This site poses a mixed chemical problem: a binder must accommodate lysines and arginines, cover nonpolar patches and find partners for exposed backbone groups. The target is bacterial ribosomal large subunit pseudouridine synthase C.

Target sequence: MSIIIQVPDHILYEDNYILVVNKPCSLMVEPDRNGHPNLLQQVQKYVKKSLHPNKEVYVQHIHRLDRPVSGIVLFAKKKSMLKELSEQFAQRTVKKYYQALTRKVTTNGKGALNHWHFKDSKNKKAILYKEEQQETSAVSLGYSTSDYNADYTLWDIQLNTGKYHQIRAQLSFEGYPILGDECYKSTDVYAPNAIALHACKLEFVHPVSKESMRLEAQPNWLV

Starting minibinder, 82 residues: MDERFERAYRIMRRYLEDQRRQGRKPDPNELRIELSDHDFDDDEEQREFARRYRERKARRGGSLSDDEEDLLAFLLRVLAPI

Predicted structure:
Amino acid sequence: MSIIIQVPDHILYEDNYILVVNKPCSLMVEPDRNGHPNLLQQVQKYVKKSLHPNKEVYVQHIHRLDRPVSGIVLFAKKKSMLKELSEQFAQRTVKKYYQALTRKVTTNGKGALNHWHFKDSKNKKAILYKEEQQETSAVSLGYSTSDYNADYTLWDIQLNTGKYHQIRAQLSFEGYPILGDECYKSTDVYAPNAIALHACKLEFVHPVSKESMRLEAQPNWLV
Amino acid sequence: MDERFERAYRIMRRYLEDQRRQGRKPDPNELRIELSDHDFDDDEEQREFARRYRERKARRGGSLSDDEEDLLAFLLRVLAPI
Repeated sequence: MSIIIQVPDHILYEDNYILVVNKPCSLMVEPDRNGHPNLLQQVQKYVKKSLHPNKEVYVQHIHRLDRPVSGIVLFAKKKSMLKELSEQFAQRTVKKYYQALTRKVTTNGKGALNHWHFKDSKNKKAILYKEEQQETSAVSLGYSTSDYNADYTLWDIQLNTGKYHQIRAQLSFEGYPILGDECYKSTDVYAPNAIALHACKLEFVHPVSKESMRLEAQPNWLV
Repeated sequence: MDERFERAYRIMRRYLEDQRRQGRKPDPNELRIELSDHDFDDDEEQREFARRYRERKARRGGSLSDDEEDLLAFLLRVLAPI
């Protein structure tokens, strides 16, 4: 299914240097070979249309979310901002928060998940181990769970690392696949090309003003 | 990996030359897609390629062009979680 959005309705913050958008489910952040709609091109069109007759518009994403995942995506509107913001992510000074829905856990609680991660690029899937294996990297997240309703648990998650499909794989490895996440063994119906995972908060330092930035986006769960 | 790096290096060089011939500004998303089409699609592999490219240029006494710096900076970005 092709998703075209009204970009202004999804903007959480914008200035001359950065743009922050609440991505819906079922939309790629970046282009692929198949020409499916993507958020980057739609944002580029928005920025070009809102300013100059001139063609010199720069917009690039700093990070991405998977197609079925909703939530906050940060864009740089200048090359120097891409460099500065990318360094914040690399130095792990950015704080990334997610919410997810799963089937009910045995007992609600708070904790951390720590695993060893390998990306299987051919099958486009993450593989996790409890103990280090050759070519694996440590992955970590902190969580707390609460009742969402009679059927589902809400997970509040803070990422300490950011690896391919990390949250999806870690929750499934623990026996609680995210709703709709068929790649990671969910049998729950959710929505086409969507899983119940949402990037709900992002904390970083503005690359020019150096002010602390905290942006929030509420999920629109399709349950 | 040395053979994969050499192939990725040739892909990037060819892409840059083609864009220059066409009078077009290189697009890092197009490069990323091209690398992926040649089975060089892992984000961490692409970051390692970017590091090796910079090292090779430095070893040969050269400097990066503006277009090279833009493409490599994009490949070096941190992977998005999920």

Every structure here is computed, and every effect reflects a model's assessment of the interface, with nothing measured. Mutated residues belong to the binder, and the partners they touch belong to the target. Each mutant is built on and compared with the working design, the best so far.

Q: Ala73 in helix 4 has no steady partner, and Leu79 in the tail grazes target Arg64. What do Ala73 to Leu and Leu79 to Gly do?

A: The mutant ranks higher and becomes the working design. Leu73 rests against target Lys79, Leu82 and Lys83, while the Gly79 backbone hydrogen-bonds to Arg64. Added nonpolar contact, a freer backbone or both may help.

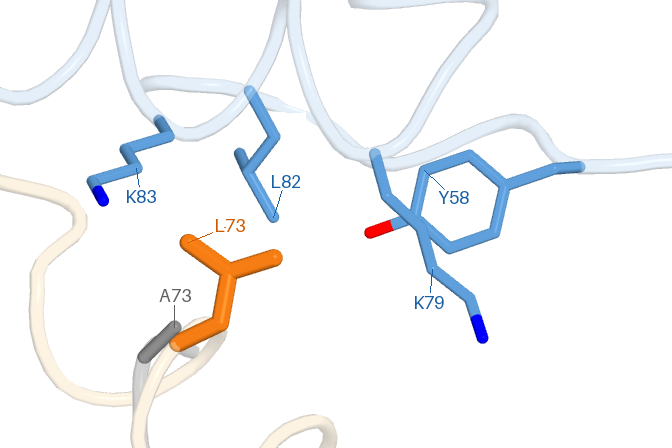
Ala73 to Leu, old side chain gray and new orange, with target Tyr58, Lys79, Leu82 and Lys83 in blue. Throughout, dashed lines are the polar contacts of just the one model drawn; only those that persist from model to model count as bonds in the text.

Q: Loop residue Asp41 pairs with target Lys119, and Asp43 in helix 3 brushes Gly162 and Lys163. How do Asp41 to Tyr and Asp43 to Phe fare?

A: Computed binding goes down sharply. Phe43 reaches Phe89 and Ala90, but salt bridges to Lys119, Arg33 and Lys163 are lost, probably outweighing that gain.

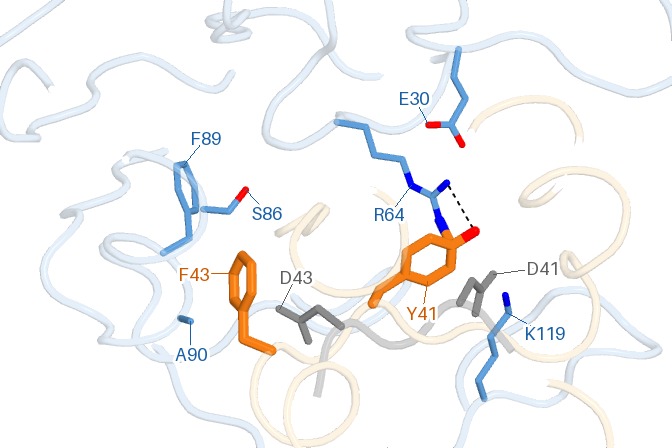
Asp41 to Tyr and Asp43 to Phe near target Phe89 and Lys119, with the old binder laid onto the new pose.

Q: Arg47 in helix 3 meets target Glu87 and Ala90, Leu73 covers the Leu82 patch, and tail residue Ala80 touches Tyr164. What about Arg47 to Asn, Leu73 to Trp and Ala80 to Tyr?

A: This ranks far lower. The binder cannot be placed reliably, so contacts offer no explanation.

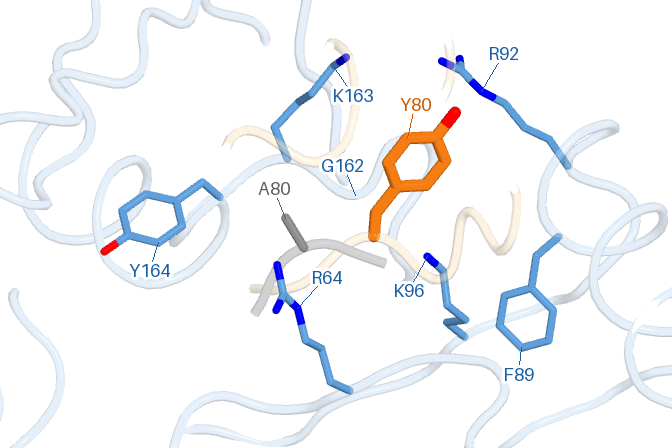
Ala80 to Tyr with target Lys163 and Tyr164.

Q: In the tail, Val78 contacts target Ile62 and Phe89, Gly79 bonds to Arg64, and Ile82 lies against Tyr98, Leu159 and Gly162. What follows Val78 to Trp, Gly79 to Asp and Ile82 to Lys?

A: They are predicted to weaken binding. Lys82 still touches Tyr98, but backbone hydrogen bonds to Ile62 and Arg64 disappear, suggesting that larger side chains unseat the tail.

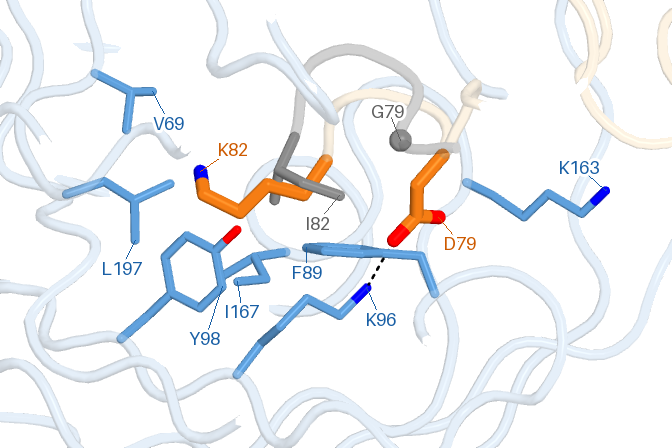
Ile82 to Lys and Gly79 to Asp with target Lys96, Tyr98 and Ile167.

Q: Asp43 makes only glancing contacts, and Ala80 rests on target Tyr164. What happens with Asp43 to Glu and Ala80 to Tyr?

A: The mutant ranks lower. Glu43 gains a salt bridge to Arg64, but Tyr80 leaves Tyr164 and binder Asp42 loses Lys163. The ring may not fit where alanine does.

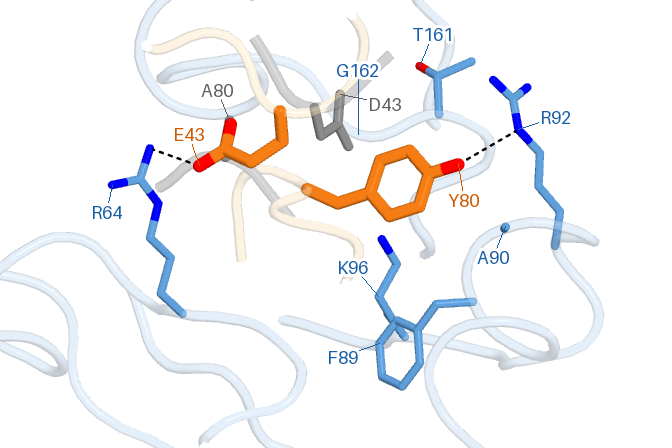
Ala80 to Tyr and Asp43 to Glu with target Arg64, Lys96 and Gly162.

Q: Tyr15 in helix 1 has no steady partner; Arg32 in helix 2 bonds to target Glu30 and Pro31, close to Arg64; Val78 contacts Ile62 and Phe89. How do Tyr15 to Phe, Arg32 to Glu and Val78 to Pro compare?

A: Computed binding goes up greatly, and all three are carried forward. Pro78 nestles against Ile62, His63 and Phe89, Glu32 grazes Arg64, and Phe15 stays off the interface. Proline may shape the tail, and removing Arg32 may relieve repulsion from Arg64.

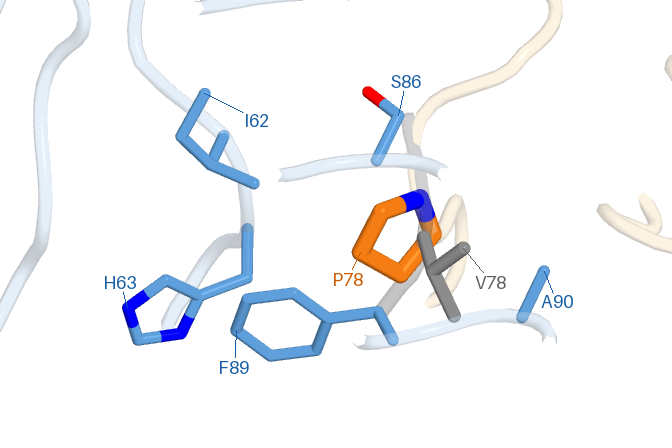
Val78 to Pro with target Ile62, His63 and Phe89.

Q: His38 in helix 2 lacks a steady contact, and Asp43 brushes target Lys163. What do His38 to Arg and Asp43 to Tyr bring?

A: The pair ranks far lower. Tyr43 hydrogen-bonds to Arg64 and Arg38 finds no partner, while binder Arg47 and Ala80 lose some packing. A more positive binder may suit this basic site poorly.

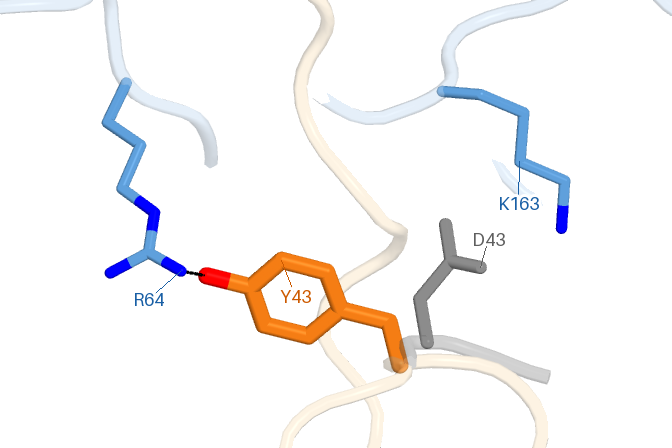
Asp43 to Tyr with target Arg64 and Lys163.

Q: Arg47 pairs with target Glu87, Phe74 in helix 4 leans on Gln60, and Gly79 bonds to Arg64. What about Arg47 to Leu, Phe74 to Leu and Gly79 to Leu?

A: Binding is predicted to weaken greatly. Leu74 and Leu79 keep those partners, but the Glu87 salt bridge goes and the tail loses contacts with His63 and Tyr164. Either loss could matter.

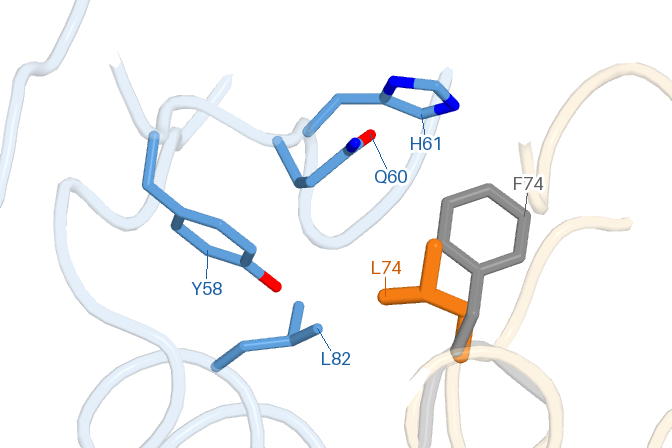
Phe74 to Leu with target Gln60 and Leu82.

Q: Loop residue Asp39 hydrogen-bonds to target Ser121, Ala80 touches Lys163 and Tyr164, and Ile82 sits by Tyr98. How do Asp39 to Gly, Ala80 to Ser and Ile82 to Val fare?

A: Computed binding drops steeply. Val82 retains most packing, but Gly39 releases Ser121 and Ser80 leaves Tyr164, perhaps loosening both loop and tail.

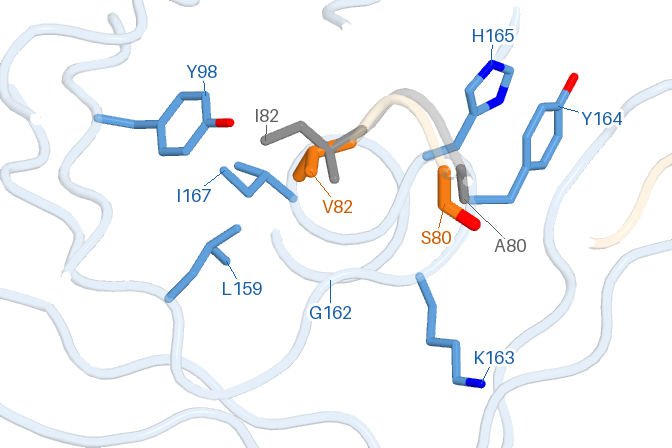
Ile82 to Val and Ala80 to Ser with target Tyr98, Lys163 and Tyr164.

Q: Asp37 in helix 2 pairs with target Arg33, Glu44 in helix 3 grazes Arg92 and Lys163, and Leu76 in helix 4 grazes Ser86. What follows Asp37 to Leu, Glu44 to Met and Leu76 to Val?

A: This mutant ranks much lower. Leu37 touches Arg33 without balancing its charge, and the other two remain peripheral. Losing acids near basic residues is a plausible cause.

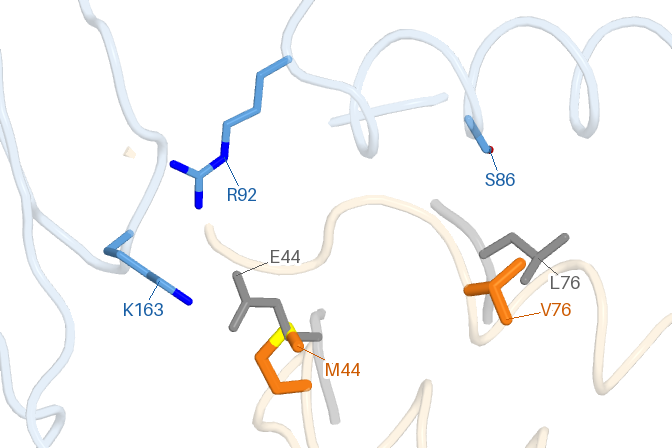
Glu44 to Met and Leu76 to Val with target Ser86, Arg92 and Lys163.

Q: Asp43 brushes target Lys163, and Asp70 in helix 4 pairs with target Lys79. What do Asp43 to Trp and Asp70 to Trp do?

A: They are predicted to weaken binding substantially. No dependable arrangement emerges, so blaming bulk or lost charge is conjecture.

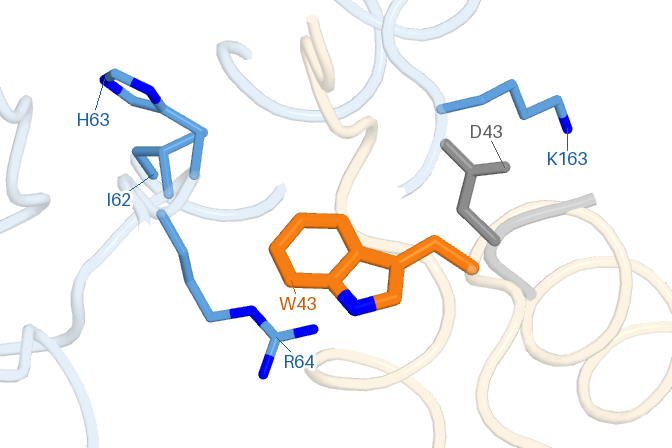
Asp43 to Trp near target Arg64 and Lys163, with the mutant laid onto the earlier design's pose.

Q: Asp70 pairs with target Lys79, while tail residue Arg77 hydrogen-bonds to His61 and lies along Ile62 and Leu82. What about Asp70 to Glu and Arg77 to Leu?

A: Computed binding goes far down. Glu70 touches Lys79 without a salt bridge, and Leu77 meets Leu82 and Ser86 but leaves His61. Packing apparently cannot replace these polar links.

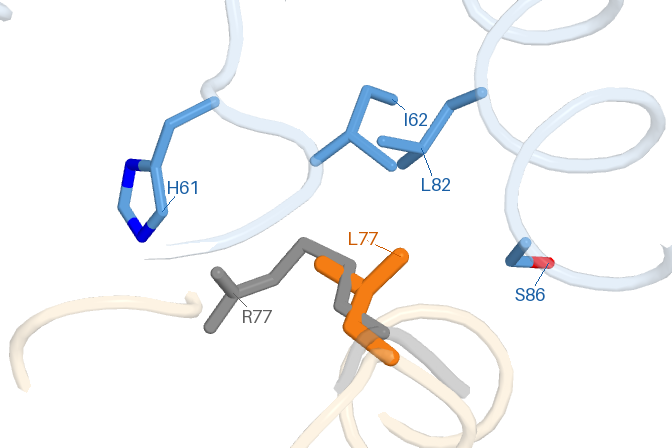
Arg77 to Leu with target His61, Ile62, Leu82 and Ser86.

Q: Arg47 contacts target Glu87 and Ala90, Phe74 touches Gln60, and Ile82 covers the Tyr98 patch. How do Arg47 to Gly, Phe74 to Val and Ile82 to Val compare?

A: They rank far lower. Val74 keeps Gln60 and Val82 gains backbone hydrogen bonds, but Gly47 has no partner and the binder's acidic loop loses Lys119 and Ser121. Glycine may also destabilize helix 3.

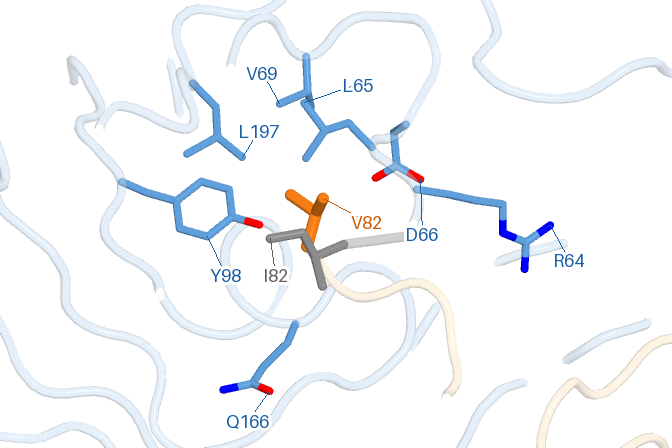
Ile82 to Val with target Asp66, Val69, Tyr98, Gln166 and Leu197.

Q: Tyr9 in helix 1 has no steady target contact, and Pro78 sits against Ile62, His63 and Phe89. What happens with Tyr9 to Ala and Pro78 to Val?

A: Predicted binding weakens markedly. Val78 keeps only Phe89, supporting a role for proline, although losing Tyr9 might disturb the binder's fold.

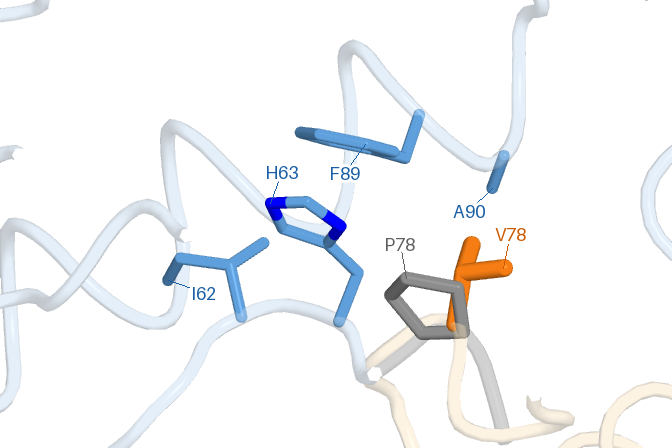
Pro78 to Val with target Ile62, His63 and Phe89.

Q: Asp39 bonds to target Ser121, and Asp70 to target Lys79. What do Asp39 to Gln and Asp70 to Trp bring?

A: The mutant ranks much lower. Trp70 covers Tyr58, Lys79 and Leu82, but Gln39 leaves Ser121, and salt bridges to Lys79, Arg33 and Glu87 vanish. The new packing seems insufficient compensation.

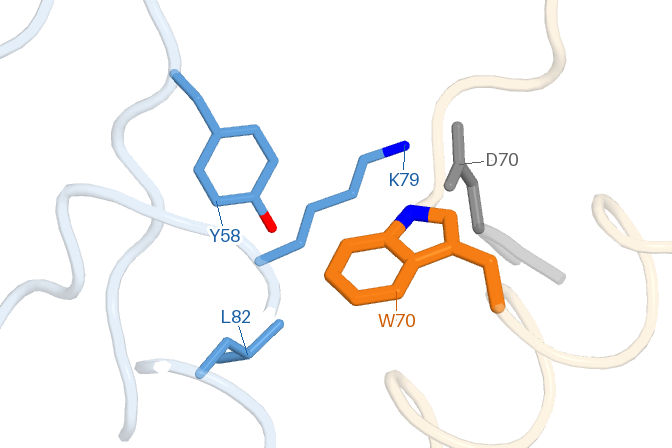
Asp70 to Trp with target Tyr58, Lys79 and Leu82.

Q: Binder Asp66 in helix 4 has no steady partner, Phe74 touches target Gln60, and Ile82 covers the Tyr98 patch. What follows Asp66 to Glu, Phe74 to Val and Ile82 to Val?

A: Computed binding goes up, and this becomes the working design. Glu66 forms a salt bridge with target Lys79, Val74 grazes Leu82, and Val82 bonds backbone to backbone with Gln166 and Ile167. Both valines also appear in the much lower-ranked mutant with Gly47, so retaining Arg47, adding the longer acid or both probably make the difference.

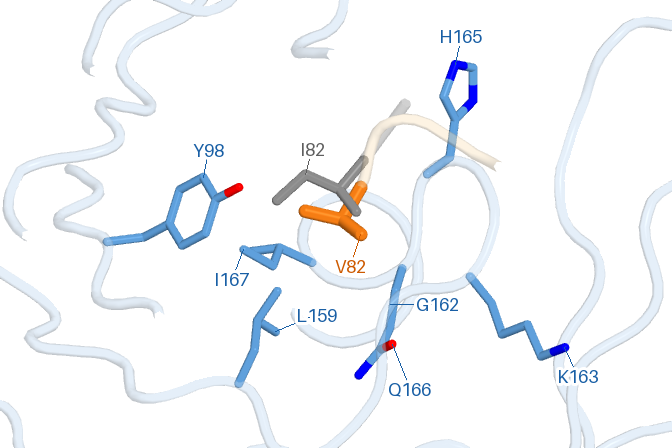
Ile82 to Val with target Tyr98, Leu159, Gln166 and Ile167.

Q: Ile33 in helix 2 touches target Asp32 and Arg33, Asp39 bonds to Ser121, and Arg77 bonds to Gln60 and His61. How do Ile33 to Val, Asp39 to Asn and Arg77 to His fare?

A: They rank far lower. Val33 keeps its packing, but Asn39 loses the Ser121 hydrogen bond, His77 hydrogen-bonds only to the His61 backbone, and binder Glu66 releases Lys79. The thinner polar network is a likely cause.

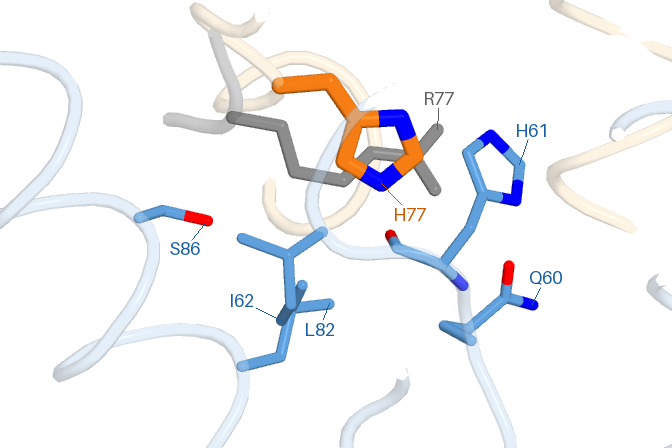
Arg77 to His with target Gln60, His61, Ile62 and Leu82.

The best design overall ranks far higher than the start and has a confidently predicted interface. It carries Tyr15 to Phe, Arg32 to Glu, Asp66 to Glu, Ala73 to Leu, Phe74 to Val, Val78 to Pro, Leu79 to Gly and Ile82 to Val.

Final sequence: MDERFERAYRIMRRFLEDQRRQGRKPDPNELEIELSDHDFDDDEEQREFARRYRERKARRGGSLSEDEEDLLLVLLRPGAPV

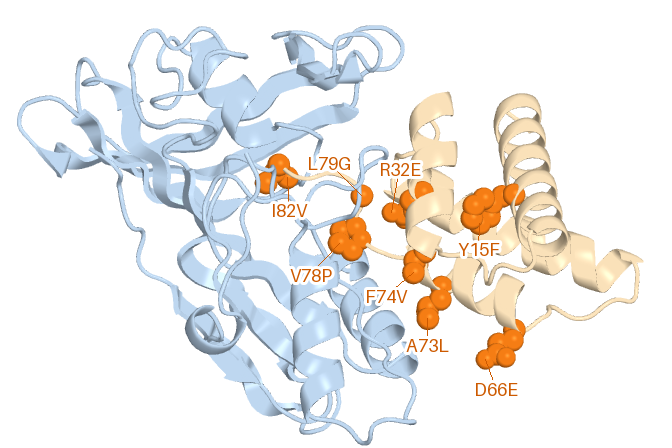
The final complex, target pale blue and binder pale orange, with side chains that differ from the start as orange spheres.

Because mutations come in groups, preferences at single positions are inferences. The predictions favor acids facing the target's basic residues: binder Glu34 and Asp37 at Arg33, Asp41 at Lys119, Asp42 at Lys163, and Glu66 and Asp70 at Lys79. They also favor binder Asp39 bonded to Ser121, arginine at 47, and a nonpolar leucine at 73.

In the binder's tail, they favor a long hydrogen-bond donor, Arg77, followed by rigid Pro78 and small Gly79 and Ala80. Pro81 and Val82 then supply packing and pair with the backbone of target His165 to Ile167. They disfavor crowding this tail, placing aromatic rings at binder positions 43 or 70, and trading salt bridges or hydrogen bonds for nonpolar bulk.